# Minibinder design against an archaeal ASCH domain protein

The target was an ASCH domain-containing protein from a Thermoprotei archaeon: MIAMTGSDLKIIRLGKVLCIKKKYLKLIFSGKKTTTIRRGIIKPKHRRVYLHSGGKIVGELEIKSVKYLTVKDLTERDARKDGFENKEELLDGLKKFYPDLNEDDYITILEFKLVK

The starting binder had 93 residues: NLLRLLRRMYRMIKRWDDSDKRRFRRYLRRARRLLRRLARRRGFSAQEVYDFMMMADFIEDKVNGGNFDNIEILEEMMLDLIEYARDIIRNNQ

Predicted complex (target, then binder):
């Protein structure tokens, strides 16, 4: 099935817990990763969220901004803020979570700051 | 169904008694199984399944701790899980 951009908006409410893969934690704690990028329209309910990884709460984040765009609108700066060297690496990473990712897909960039 | 089970679990949290702990864990295990079955049937993304399971893990960790200094946090997290489940079910019709 072919999904039309804009006709099948996939909205996800983000609650108290933000789940991030363990391999990205060092980048977050070092400040090299200040965003997370998810397919769909992610709507945070709270400014503060728990950082969850590997079955544990490992910290707390403050959501600083939320940006909605399409995959094709991603920039090299977006990739670097997400902890990747360049846009190609970011896209490769996204496709591991979303193998059928399309350039017209809506995505959300959540920018955060480590609080604890 | 999954949503009905999650709502029952929420009601258990709202009137929590420590004798509920084992039954709540049983319900949580069943909820995970139902989510996996539904994910196969509806084609939930790997990320959608992962996020549900991580939220469930957080809830389970709090329940295993057994000391609910702030039961309101658990109530809120159960509502978050219910809302999330509704979102991914709706998104994968």
């Amino acid at each position: 099935m072919i999904a039309m951009t804009g006709s099948d908006l996939k909205i996800i409410r983000l609650g108290k817990v933000l789940c991030i893969k363990k391999k990205y934690l060092k980048l977050i704690f070092s400040g090299k990763k200040t965003t997370t990028i998810r397919r769909g329209i992610i709507k945070p309910k709270h400014r503060r969220v728990y950082l969850h990884s590997g079955g544990k709460i490992v910290g707390e984040l403050e959501i600083k901004s939320v940006k909605y765009l399409t995959v094709k609108d991603l920039t090299e700066r977006d990739a670097r803020k997400d902890g990747f060297e360049n846009k190609e690496e970011l896209l490769d990473g996204l496709k591991k979570f979303y193998p059928d990712l399309n350039e017209d897909d809506y995505i959300t960039i959540l920018e955060f700051k480590l609080v604890k | 169904n999954l949503l009905r089970l999650l709502r029952r679990m929420y009601r258990m949290i709202k009137r929590w008694d420590d004798s509920d702990k084992r039954r709540f864990r049983r319900y949580l295990r069943r909820a995970r199984r139902l989510l996996r079955r539904l994910a196969r049937r509806r084609g939930f993304s790997a990320q959608e399944v992962y996020d549900f399971m991580m939220m469930a893990d957080f809830i389970e960790d709090k329940v295993n701790g057994g000391n609910f200094d702030n039961i309101e946090i658990l109530e809120e997290m159960m509502l978050d899980l219910i809302e999330y489940a509704r979102d991914i079910i709706r998104n994968n019709q």

The binder's third and fourth helices lay against a target surface that mixed hydrophobic residues (Ile12, Val17, Cys19, Phe97) with basic ones (Arg13, Lys16, Arg38, Lys45). All structures and effects on binding here were computed, not measured. Each round changed the working design, the best binder up to that point.

## 1. Asp51Glu, Asp80Phe, Glu83Asp

The predicted effect of these changes on binding, judged against the starting design, was a large reduction. Binder Asp51 had formed a salt bridge with target Arg38, and binder Asp80 and Glu83 with target Lys45. The variant could not be placed reliably, perhaps because one charge was removed and two were shifted.

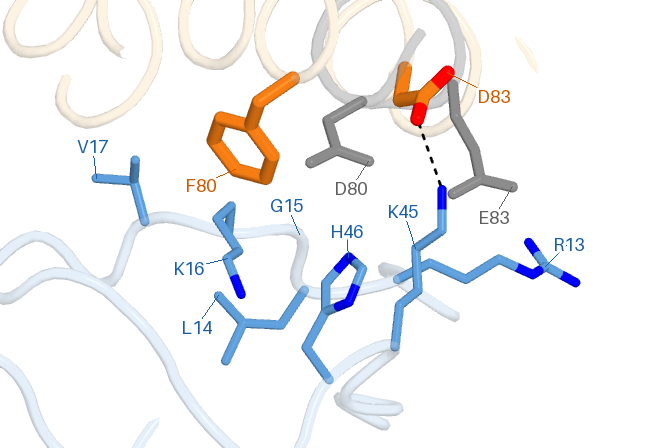
Asp80Phe and Glu83Asp near target Arg13, Lys16 and Lys45, with old side chains gray, new ones orange and target residues blue. Only one of the repeated predictions is pictured each time, with dashes for its possible hydrogen bonds; the description keeps to bonds found in a majority of the models.

## 2. Phe58Arg, Asn91Asp

Predicted binding deteriorated after this pair, and the binder's position became uncertain. Binder Phe58 had rested on target Val17, His52 and Ile57, a largely nonpolar patch unlikely to welcome a charge. Binder Asn91 had hydrogen-bonded to the backbone of target Ile11, and aspartate lacks its donor group.

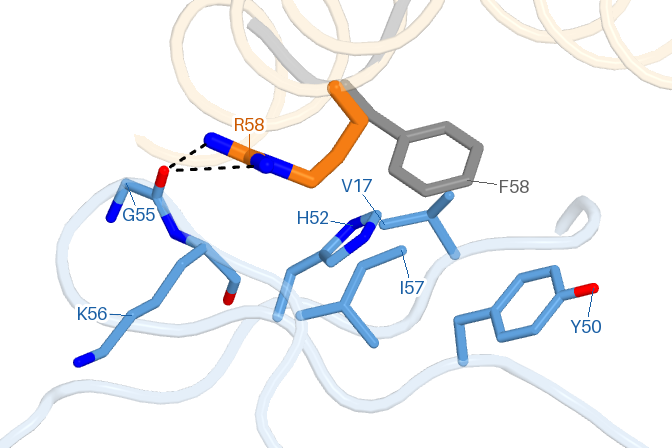
Phe58Arg near target Val17, His52 and Ile57.

## 3. Glu76Leu, Tyr84Phe, Arg90Ala

The modelled affinity with these changes trailed that of the working design. Binder Glu76 had lain against target Lys16 and binder Tyr84 against target Ile12, while binder Arg90 only grazed target Ile11. No dependable pose emerged, though losing an acid beside a lysine may have contributed.

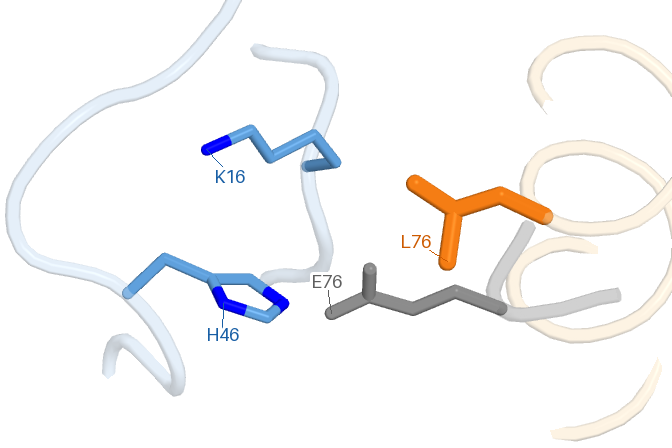
Glu76Leu near target Lys16 and His46.

## 4. Met9Ile, Met53Asn, Lys62Arg

The computed effect of this set was roughly neutral, and it was not kept. None of these positions touched the target consistently, before or after, although binder Glu76 gained a salt bridge with target Lys16.

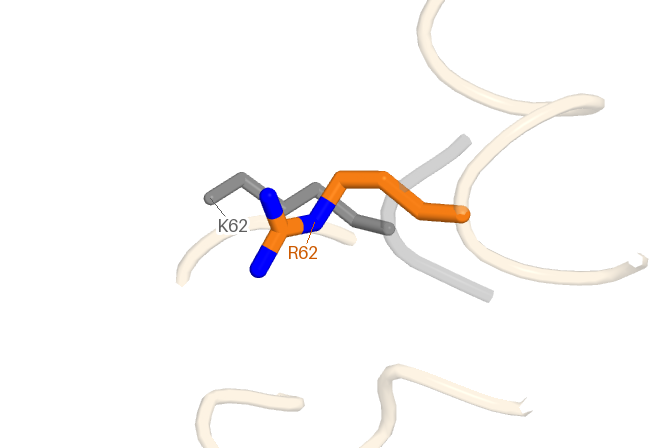
Lys62Arg, with no target residue close enough to draw.

## 5. Ser45His, Tyr50Phe

Binding was predicted to weaken after these changes. Binder Ser45 had brushed target Arg39 and Tyr98, and binder Tyr50 had brushed target Cys19, Ile20 and Lys21. The variant had no reliable pose, and such light contacts did not explain the loss.

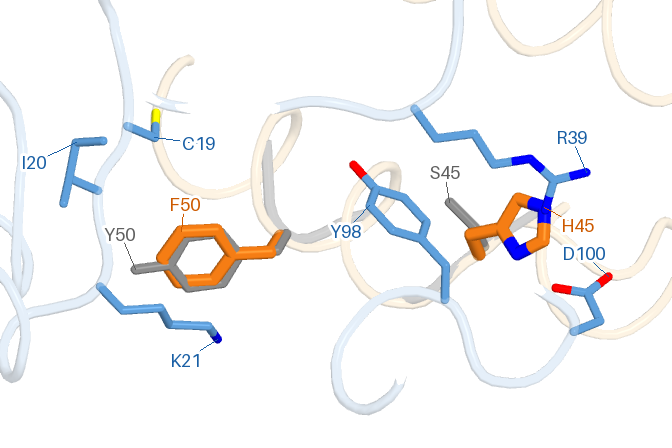
Ser45His and Tyr50Phe near target Cys19, Lys21, Arg39 and Tyr98.

## 6. Gln47Tyr, Asp51Ser, Phe58Met

The expected affinity of this variant fell below the working design's, and its placement was unresolved. It altered binder Gln47 beside target Phe97 and Tyr98, gave up the acid paired with target Arg38, and removed the ring against target His52 and Ile57. Their effects could not be separated.

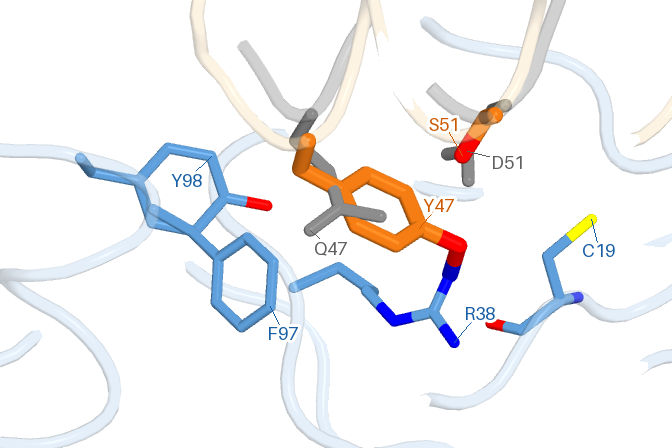
Gln47Tyr and Asp51Ser near target Arg38, Phe97 and Tyr98.

## 7. Gln47Met, Tyr50Trp, Met54Ser

The predicted effect of these changes was a large improvement, and this became the working design. Binder Met47 kept glutamine's contacts with target Phe97 and Tyr98 and added target Arg38. Binder Trp50 settled onto target Cys19, Ile20 and Lys21, which tyrosine had only skimmed. Binder Ser54 retained target Cys19 but lost His52. A flexible nonpolar chain and a broader ring plausibly covered this surface better, though no change was tested alone.

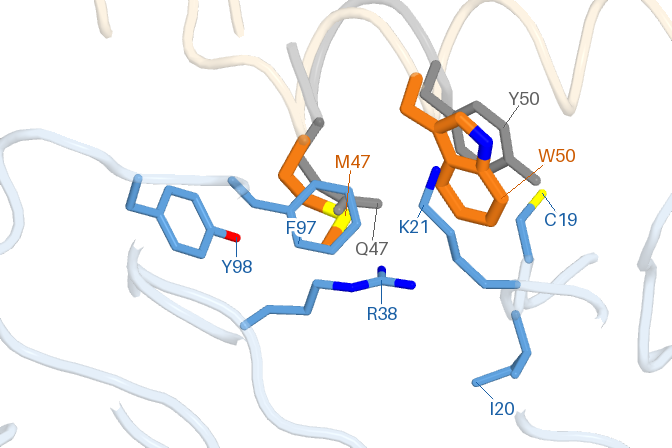
Gln47Met and Tyr50Trp near target Cys19, Ile20, Lys21, Phe97 and Tyr98.

## 8. Asp57Ser, Asp87Pro

Modelled binding deteriorated sharply after this pair, leaving no trustworthy pose. Binder Asp57 had been peripheral, but binder Asp87 had touched target Ile12 and engaged both the backbone and the charge of target Arg13. Proline can make neither polar interaction and may also have distorted the helix.

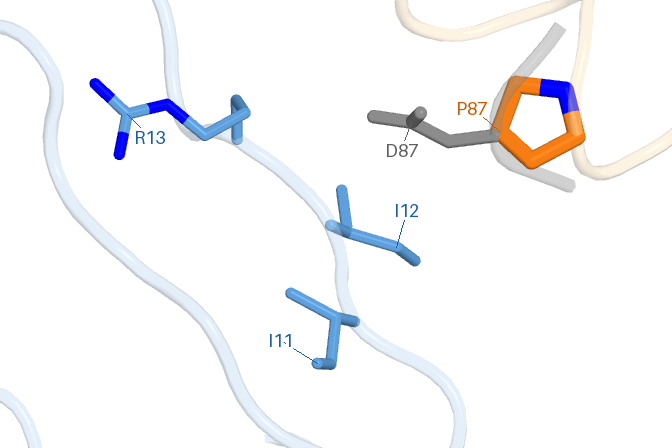
Asp87Pro near target Ile11, Ile12 and Arg13.

## 9. Ala46Arg, Lys62Arg

The predicted affinity with these changes exceeded that of the working design, and both were carried forward. Binder Arg46 preserved alanine's packing and backbone hydrogen bond with target Phe97, and its long side chain added a hydrogen bond to the backbone of target Lys96. Binder position 62 still made no lasting contact, so the new bond was the likelier explanation.

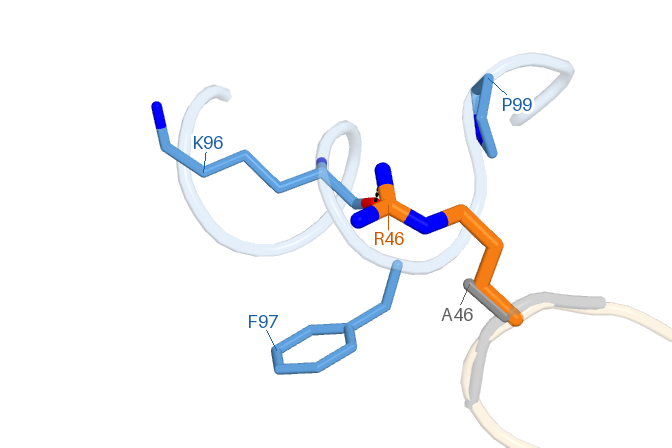
Ala46Arg near target Lys96, Phe97 and Pro99.

## 10. Phe58Leu, Asp87Ser, Asn91Tyr

The computed effect of this set was a large reduction, with no settled pose. Binder Asp87 and Asn91 had hydrogen-bonded to the backbone of target Arg13 and Ile11. Serine may have been too short and tyrosine too bulky to do the same, while leucine removed the ring against target His52 and Ile57.

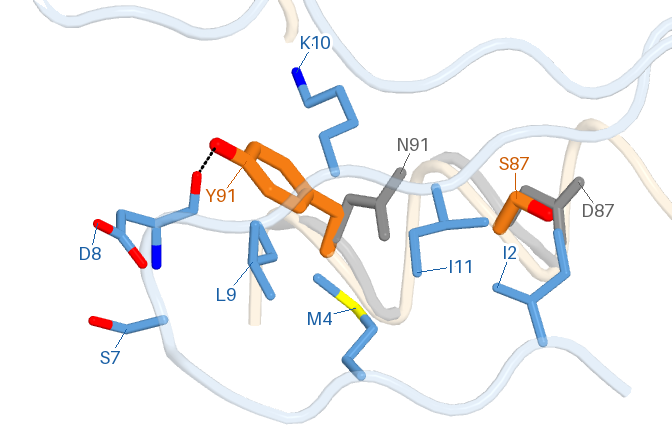
Asn91Tyr and Asp87Ser near target Leu9, Lys10 and Ile11.

## 11. Asp61Gly, Glu76Asp, Met77Glu

Predicted binding worsened greatly after these changes. Binder Asp76 gained a salt bridge with target Lys16, and binder Phe58 picked up target Val17. However, binder Glu77 lost methionine's packing on that valine, and binder Gly61 lost a faint contact with target Gly55. A charge near the valine, or a helix loosened by glycine, could have outweighed the gains.

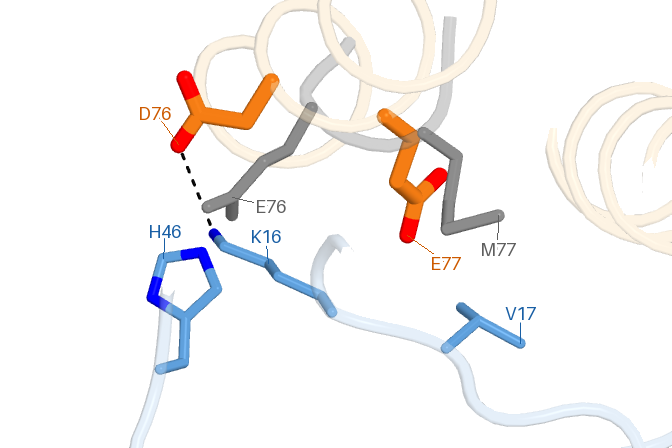
Glu76Asp and Met77Glu near target Lys16 and Val17.

## 12. Asp51Ser, Ile73Leu

The modelled affinity with this pair surpassed the working design's, and both changes were kept. Binder Ser51 gave up the salt bridge with target Arg38, only grazing that residue and Cys19. Binder Leu73 lay against target Tyr50, which isoleucine had scarcely reached. That closer nonpolar fit may have more than offset the lost bridge.

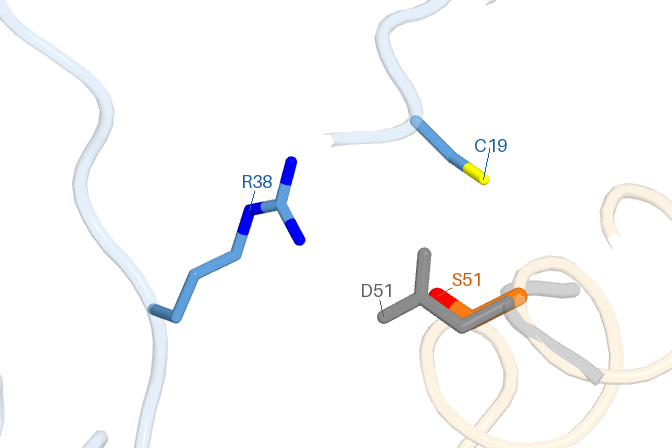
Asp51Ser near target Cys19 and Arg38.

## 13. Leu5Thr, Met55Tyr, Asp61Ala

The predicted effect of these changes was a reduction. Binder Tyr55 hydrogen-bonded to the backbone of target Val17, where methionine had made only light contact. Binder position 61 still skimmed target Gly55, and position 5 stayed outside the interface. These contacts did not account for the decline.

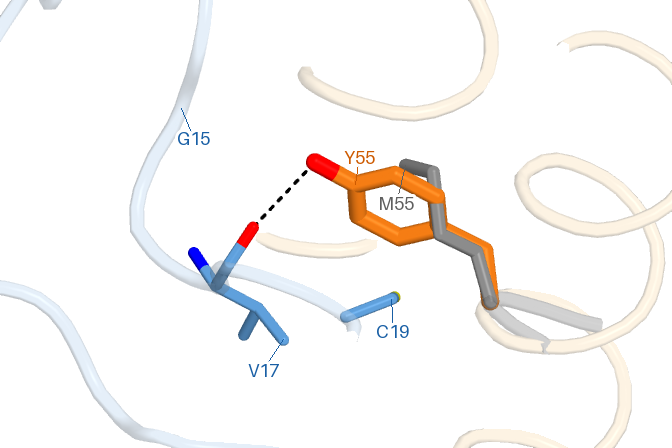
Met55Tyr near target Gly15, Val17 and Cys19.

## 14. Ser45Leu, Asp80Tyr

Computed binding fell steeply after this pair, and the pose became uncertain. Binder Ser45 had sat against target Tyr98. Binder Asp80 had fitted against target Gly15, bonding to the Lys16 backbone and pairing with Lys45. As in round 1, an uncharged ring probably suited that polar spot poorly.

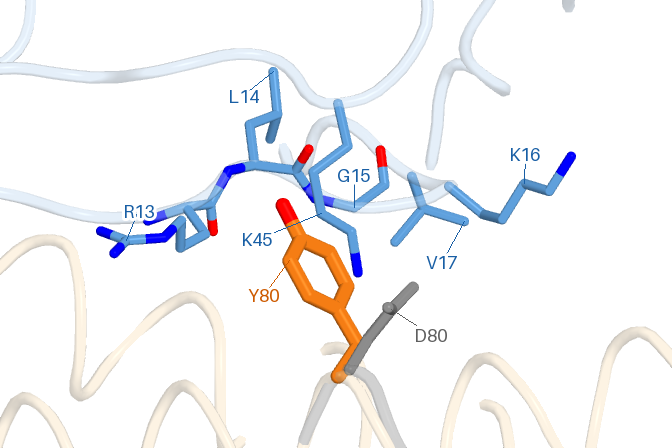
Asp80Tyr, laid onto the earlier design's pose, near target Gly15, Lys16 and Lys45.

## 15. Asp57Asn, Asp87Phe, Ile88Val

The expected affinity of this variant lagged far behind the working design's, with no reliable placement. Binder Asp57 and Ile88 had only brushed target Gly55 and Ile12, respectively. Phenylalanine cannot reproduce binder Asp87's hydrogen bond to the target Arg13 backbone, making it the likeliest cause.

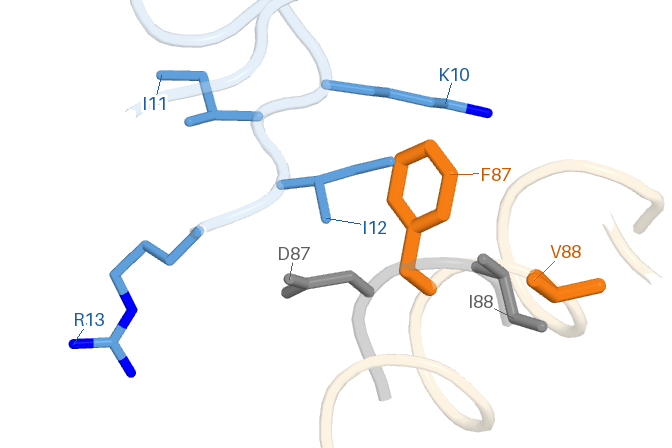
Asp87Phe and Ile88Val near target Ile12 and Arg13.

## 16. Ser51Asp, Glu76Asp, Met77Val

The predicted effect of these changes was an improvement, and they were kept. Binder Asp51 restored the salt bridge with target Arg38, and binder Asp76 formed one with target Lys16. Binder Val77 touched target Val17 only lightly but stayed nonpolar. Since Glu76Asp also appeared in round 11, that loss more likely involved Met77Glu or Asp61Gly.

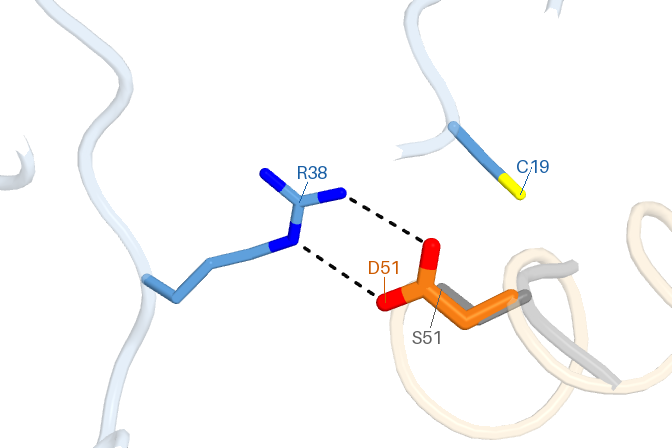
Ser51Asp near target Cys19 and Arg38.

## The final design

Round 16 gave the best design, with a confidently modelled interface and predicted binding far better than at the start: NLLRLLRRMYRMIKRWDDSDKRRFRRYLRRARRLLRRLARRRGFSRMEVWDFMSMADFIEDRVNGGNFDNIELLEDVMLDLIEYARDIIRNNQ

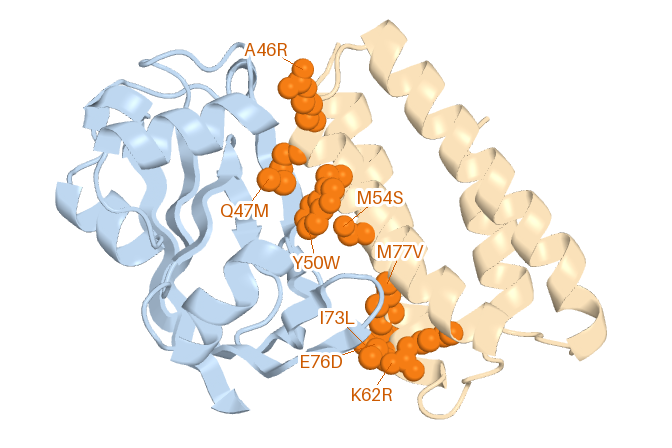
The final complex, with the target pale blue, the binder pale orange and side chains that differ from the start as orange spheres.

## What the predictions favor

On the binder's third helix, the predictions favored Arg46 reaching the target Lys96 backbone, nonpolar Met47 against target Phe97 and Tyr98, and broad Trp50 over target Cys19 to Lys21. They also favored a ring at binder position 58, against target His52 and Ile57. Small serines sat at binder positions 45 and 54. Binder Asp51 paired with target Arg38, though one improved design did without it.

On the fourth helix, they favored nonpolar Leu73 against target Tyr50, followed by acids facing the target's basic residues: Asp76 at target Lys16, Asp80 and Glu83 at target Lys45, and Asp87 at target Arg13. Binder Asp80, Asp87 and Asn91 also hydrogen-bonded to the target backbone, a role suited to short polar side chains.

The models argued against aromatic rings at binder positions 80 and 87, proline at 87, bulk at 45, and charge at 58 or 77. Because changes always came in groups, each single-position preference remains an inference.